# Side-chain swaps in a nanobody against deoxyribose-phosphate aldolase

The target is deoxyribose-phosphate aldolase from a Verrucomicrobiota bacterium.

Target sequence: MPYTPEAPLGSYIDHTNLRPNATAGDIEKLCTEAIEHQLFAVCLNGCWVQHAWNHLADTDISIATVVGFPLGASDSDSKRYETEVAVDNGANEIDMVMNLGGFIEGDHRYIVREIRDIIEGARRWAGESIIETGYFSDEQIVTA

Starting nanobody, numbered sequentially rather than by an antibody scheme: EVQLVESGGGLVQAGGSLRLSCVASGITRRGLLMAWYRQPPGNERDWVATILNGLTSAADSVKGRFTVSRDNAKNTLYLQMNSLEPEDTATYYCWDLYYDIWGQGTLVTVSS

The two are predicted to dock like this:
Amino acid sequence: MPYTPEAPLGSYIDHTNLRPNATAGDIEKLCTEAIEHQLFAVCLNGCWVQHAWNHLADTDISIATVVGFPLGASDSDSKRYETEVAVDNGANEIDMVMNLGGFIEGDHRYIVREIRDIIEGARRWAGESIIETGYFSDEQIVTA
Amino acid sequence: EVQLVESGGGLVQAGGSLRLSCVASGITRRGLLMAWYRQPPGNERDWVATILNGLTSAADSVKGRFTVSRDNAKNTLYLQMNSLEPEDTATYYCWDLYYDIWGQGTLVTVSS
């Protein structure tokens, strides 16, 4: 079951490795465990999407990755390109971190445009893609 | 088929309150971002308030008076409108960003 829309991005904790120091071996272990336990998905940083795809392509296990993680403060065009690359490399699911400052300021048009661009980027090559968006609190960023 | 249906509009005196509802049906994925807009008579549709994963934001003109919320179990978006002013008179629309669909609207009339 996917997590609820209002859950933080970290709700995939048991099947997630978003550590900045993760190695190929860590990702291989994550994928092997997902196969062994017949998990629904793994979640990892974008640089590991193709590596995970090589392990999981013959399975029903989804590959989720993050965009703009963890701060959400990167340029919206960079998030769009990050999404396109991830989908090209085999991601089934994009977990985008929104621009929290823009949202707090009520810059509705900017937030909508950013999310729409990512939805379009994900759909362009993969057909139907699952898009989730959220934010991490300061506490979640430290412990993720 | 994905549909949004607004309700709760009506005639209310200035200073009063209303709660609008927007029920989403036919969805296979819950909305990432949902929003309320309003269209005053003879004017363009204006943004009112947005909810995204529990966070909310509102236009300056309604801050402190209007609150958006969502009940995911009922697939329903709410707009609580307090301290209503005649300038709030408009047709109110619910919008879902992911499906890019609008409801048919519900009319709110605020009398002096």

Nothing here comes from measurement; every structure and every effect is a computed prediction.

1. The first mutant changes Asp100 to Glu in the nanobody's CDR3 loop and is predicted to bind better. Aspartate only grazes the target's Arg116, whereas glutamate forms a salt bridge with it. The charge is the same, so the extra methylene probably supplies the missing reach. This mutant becomes the parent, the design on which further swaps are made and against which they are judged.

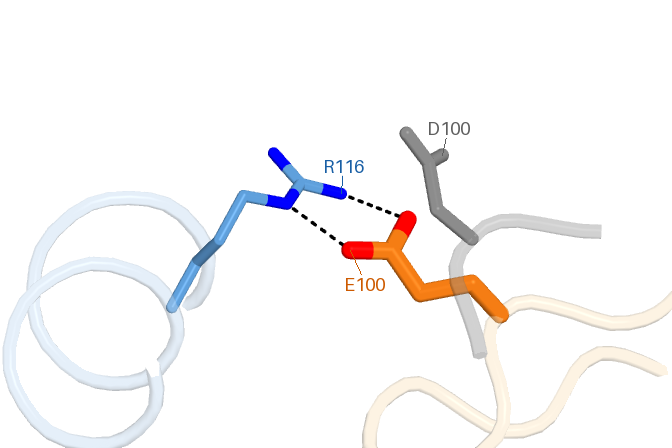
Asp100 to Glu beside target Arg116, with the old side chain in gray, the new one in orange and the target in blue. Dashes in these pictures mark polar contacts in a single prediction; only those that persist from model to model count as bonds in the text.

2. Swapping Gly31 to Ser in CDR1 is expected to reduce affinity. Neither residue keeps a lasting contact with the target, but the nanobody shifts and its neighboring Leu32 comes away from target Thr133. The effect may be indirect, passing through the shape of the loop. The parent is retained.

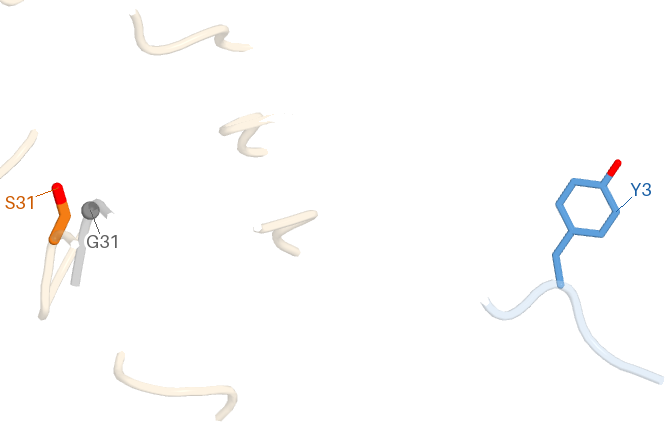
Gly31 to Ser, shown with target Tyr3.

3. Glu100 to Phe in CDR3 is predicted to be severely damaging. The mutant cannot be placed reliably on the target, so there are no new contacts to interpret. An uncharged ring cannot replace the salt bridge to target Arg116, and its bulk may add to the cost. Glu100 stays.

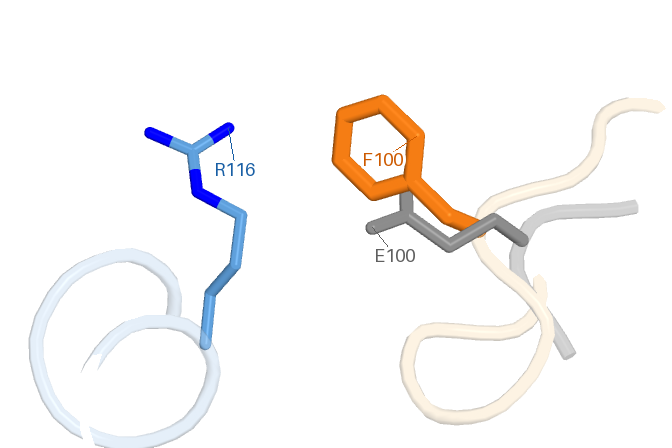
Glu100 to Phe, with target Arg116.

4. With Leu52 to Gln in CDR2, predicted binding is about the same. Leucine rests against target Met98, Phe103 and Ile115. Glutamine keeps the first two and exchanges Ile115 for Thr133, hydrogen bonding to both its backbone and its side chain. Elsewhere, binder Thr50 gains contact with target Phe103, while binder Tyr98 stops packing against target Arg123. Gains and losses appear to cancel, and the swap is not kept.

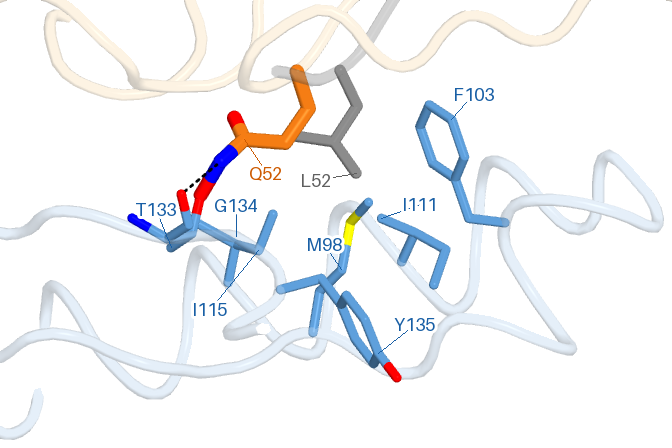
Leu52 to Gln among target residues including Met98, Phe103, Ile115 and Thr133.

5. The CDR3 mutant Leu97 to Gln is expected to be a much weaker binder. Leucine lies against Val112, Ile115 and Arg116 on a target helix, while glutamine yields no trustworthy model of the complex. A polar amide is probably costly to bury on this largely hydrophobic surface. The parent keeps its leucine.

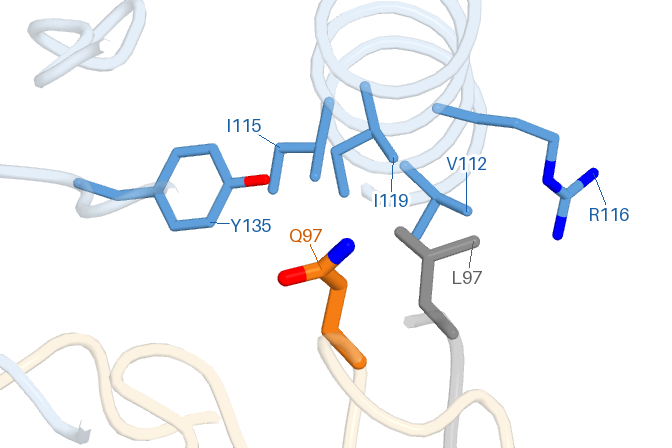
Leu97 to Gln, with target Val112, Ile115, Arg116 and Ile119.

6. Changing Arg30 to Met in CDR1 gives a mutant predicted to bind far worse. Arginine only brushes target Tyr3 and Thr4; methionine finds no stable partner, and the nanobody moves on the target. Such faint contacts do not explain so large a loss. The swap is dropped.

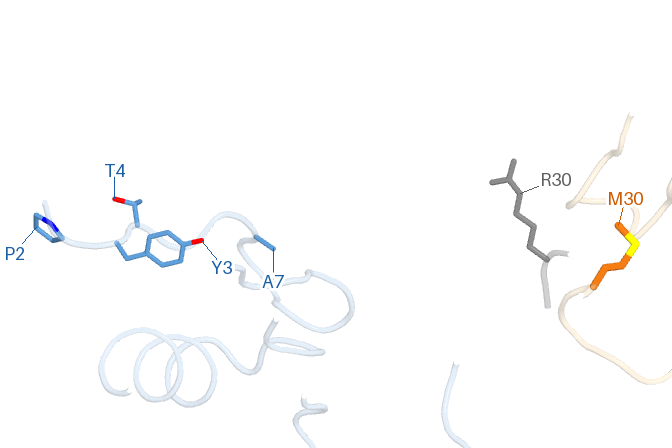
Arg30 to Met, with target Pro2, Tyr3, Thr4 and Ala7.

7. At the same position, Arg30 to His is predicted to be tolerated, with no clear gain. Histidine also gives up the light touch on target Tyr3 and Thr4 without a steady replacement. Losing arginine therefore seems insufficient to account for the methionine result. The parent remains as it was.

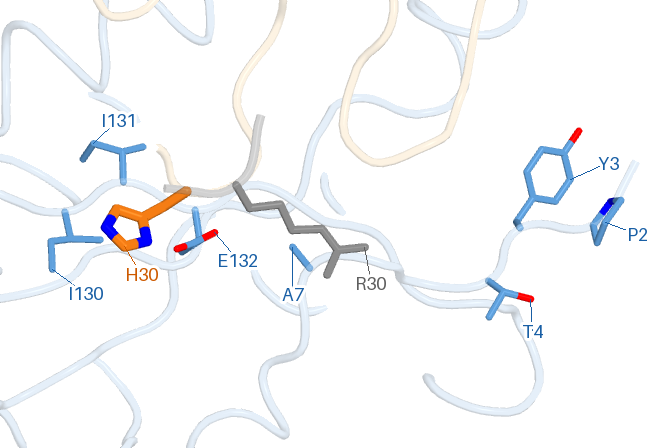
Arg30 to His, with target residues including Tyr3, Thr4 and Glu132.

8. A double swap, Gly31 to Ser in CDR1 and Leu52 to Val in CDR2, is expected to enhance affinity. Ser31 still has no persistent target contact. Valine holds on to target Met98 and Phe103 and meets Tyr135 in place of Ile115, while binder Leu32 gains target Gly134. Since serine alone was unfavorable, it is tempting to credit valine, but valine is never tested alone and the two may depend on each other. Both pass into the new parent.

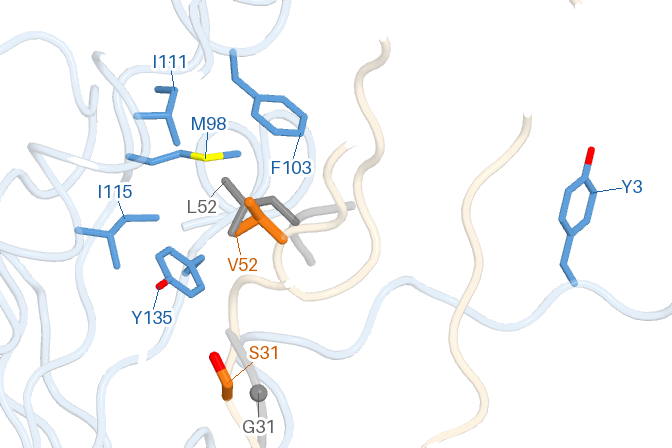
Gly31 to Ser and Leu52 to Val, with target residues including Tyr3, Met98, Phe103, Ile115 and Tyr135.

9. Val52 to Phe in CDR2 is expected to reduce affinity sharply. The ring retains target Met98, Phe103 and Tyr135 and adds Ile115, but the binder's framework residue Tyr37 loses its packing against target His108. A bulky group here may disturb the fit farther along the interface, so touching more residues need not help. Val52 stays.

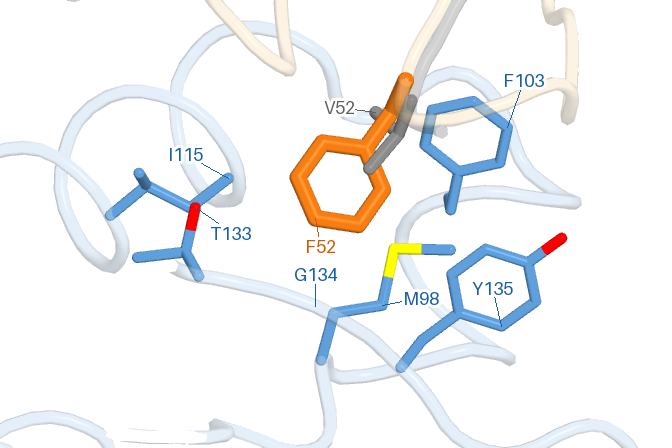
Val52 to Phe among target Met98, Phe103, Ile115 and Tyr135.

10. Swapping Leu97 to Ile in CDR3 leaves expected affinity essentially unchanged. Both isomers contact target Val112 and Ile115, with isoleucine reaching Ile119 instead of Arg116; binder Leu32 also loses target Gly134. Set beside the glutamine mutant, this suggests that hydrophobic character matters more here than exact branching. The parent is kept.

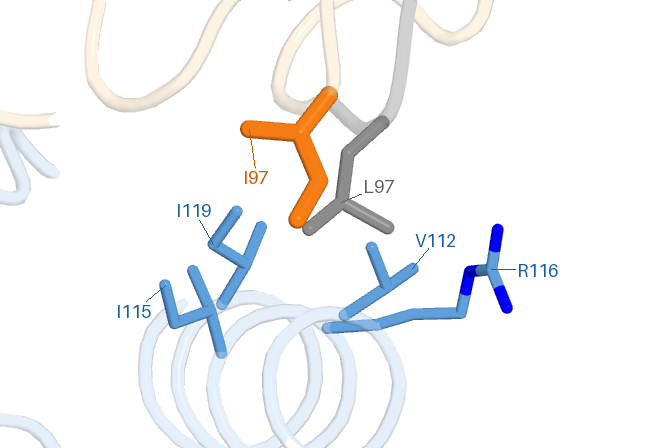
Leu97 to Ile beside target Val112, Ile115, Arg116 and Ile119.

11. Arg29 to Phe in CDR1 is predicted to be advantageous. In the parent, arginine forms salt bridges with target Glu128 and Glu132, whereas phenylalanine makes no sustained contact at all. The nanobody settles differently, bringing its Leu32 against target Ile119. That hydrophobic contact may outweigh the salt bridges, which often contribute little when exposed to water, though this is only an inference. The mutant becomes the parent.

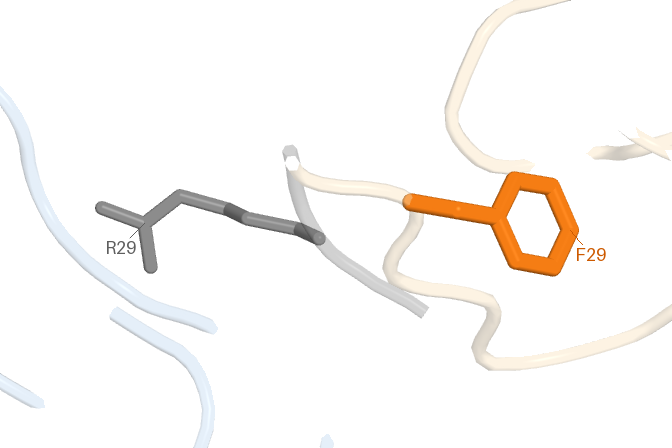
Arg29 to Phe, with the old binder overlaid on the new pose and no target residue near enough to be drawn.

12. Leu97 to Ile, now made in the parent carrying Phe29, is predicted to be neutral. Once more isoleucine keeps target Val112 and Ile115 and trades Arg116 for Ile119. The repositioning seems not to have altered what this site accepts, and Leu97 remains.

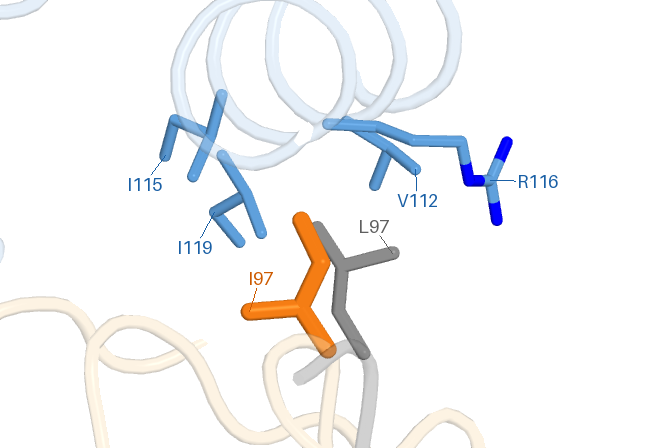
Leu97 to Ile in this parent, with target Val112, Ile115, Arg116 and Ile119.

13. Combining Ser57 to Thr in CDR2 with Leu97 to Met in CDR3 is expected to make a weaker binder. Threonine preserves serine's packing and backbone hydrogen bond with target Phe103 and adds Gly106. Methionine touches target Val112, Ile115 and Arg116, just as leucine does. The visible loss lies next door, where binder Tyr98 parts from target Ile119. Neither swap can be blamed individually, and neither is carried forward.

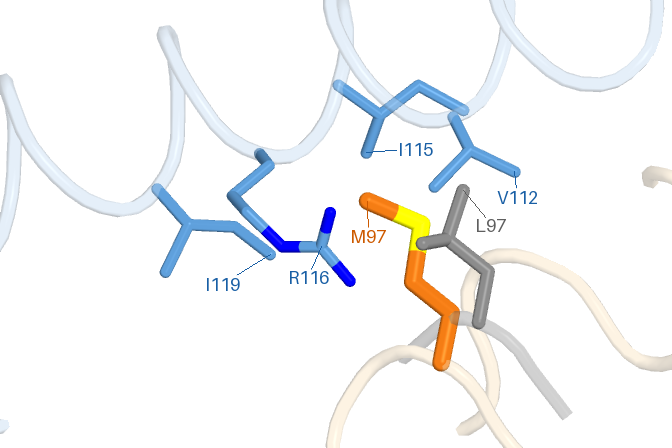
The Leu97 to Met swap, with target Val112, Ile115, Arg116 and Ile119.

14. The CDR1 mutant Leu33 to Ile is predicted to bind much worse. Leucine spans target Val112 and Ile115, but isoleucine holds only Ile115. The nanobody shifts, its Leu32 loses target Ile119, and its Glu100 ends up near the like-charged target Glu120. A new backbone hydrogen bond from binder Tyr98 to target Arg123 evidently does not compensate. Branching next to the backbone, acceptable at position 97, seems to fit poorly here. The parent stands.

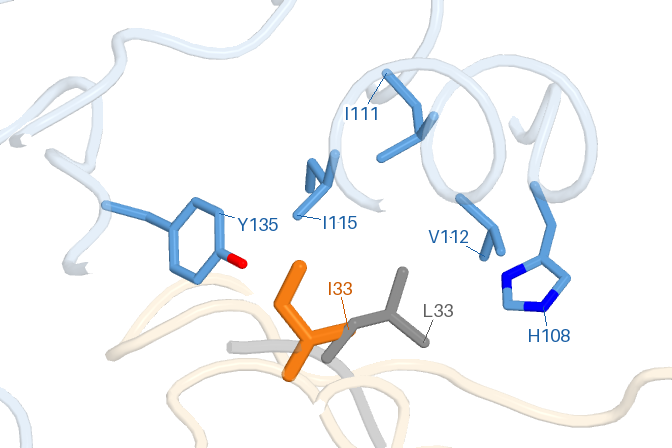
Leu33 to Ile, with target His108, Ile111, Val112 and Ile115.

15. Leu33 to Phe is predicted to be damaging, though less so than isoleucine. The ring keeps target Val112 and Ile115 and extends to His108 and Ile111, yet binder Leu32 again loses target Ile119. Both swaps at position 33 share that loss, suggesting that leucine's shape helps its neighbor sit against the helix. Leu33 is retained.

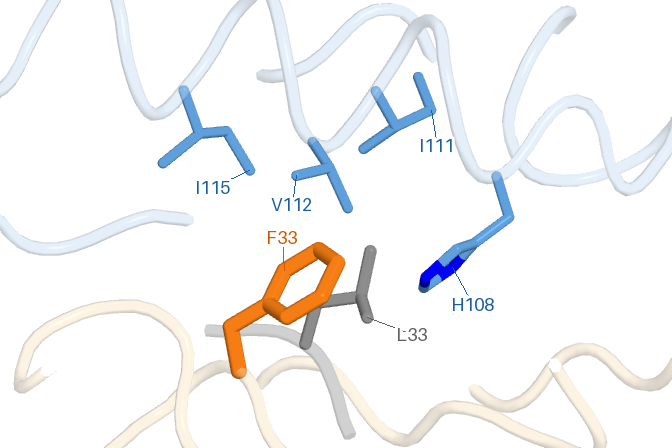
Leu33 to Phe beside target His108, Ile111, Val112 and Ile115.

16. Changing Arg30 to Gln in CDR1 makes little difference to predicted affinity. In this parent arginine forms a salt bridge with target Glu132, while glutamine merely skims target Ile130 and Ile131. That bridge appears to be worth little, but removing it brings no benefit, so the parent is unchanged.

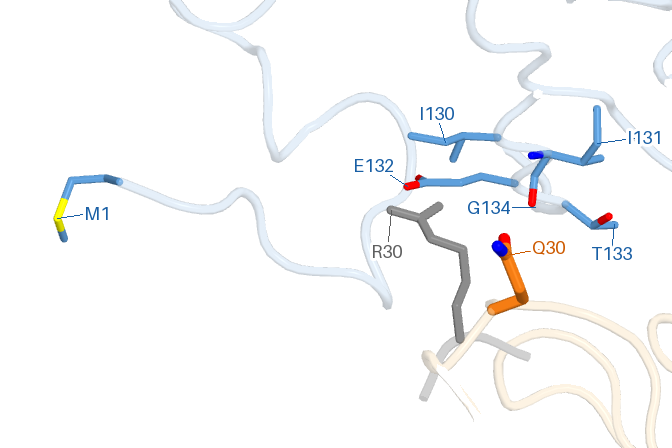
Arg30 to Gln, with target residues including Ile130, Ile131 and Glu132.

The best design overall is mutant 11, which carries Arg29 to Phe, Gly31 to Ser, Leu52 to Val and Asp100 to Glu. It is predicted to bind far better than the starting nanobody, and its interface is modelled with confidence.

Final sequence: EVQLVESGGGLVQAGGSLRLSCVASGITFRSLLMAWYRQPPGNERDWVATIVNGLTSAADSVKGRFTVSRDNAKNTLYLQMNSLEPEDTATYYCWDLYYEIWGQGTLVTVSS

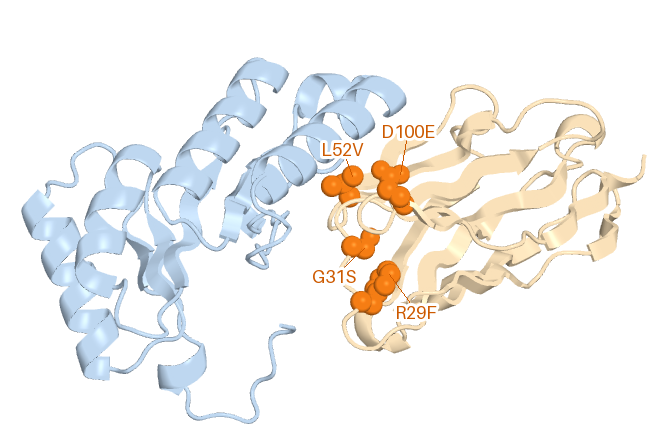
The whole final complex, with the target in pale blue, the binder in pale orange and the side chains that differ from the start as orange spheres.

Against this target, the predictions favor aliphatic side chains of moderate size on the hydrophobic surface. Binder Leu32, Leu33 and Leu97 cover the helical patch of target Val112, Ile115 and Ile119. Position 33 prefers leucine, while 97 accepts leucine or isoleucine. Opposite target Met98 and Phe103, the favored choice is Val52, accompanied by Ser31 in CDR1. The binder's Tyr37, Trp47 and Thr50 surround target His108, its Leu55 and Ser57 meet Phe103, its Trp95 meets Val112, and its Tyr98 hydrogen bonds to Arg123, although no single swap tests these contacts.

Among the charges, the predictions favor glutamate at binder position 100, long enough to reach target Arg116. Salt bridges from CDR1 look dispensable, with phenylalanine preferred over arginine at 29. The binder swaps to avoid are phenylalanine at 33, 52 or 100, isoleucine at 33, glutamine at 97, methionine at 30, serine at 31 alongside Leu52, and the pairing of Thr57 with Met97.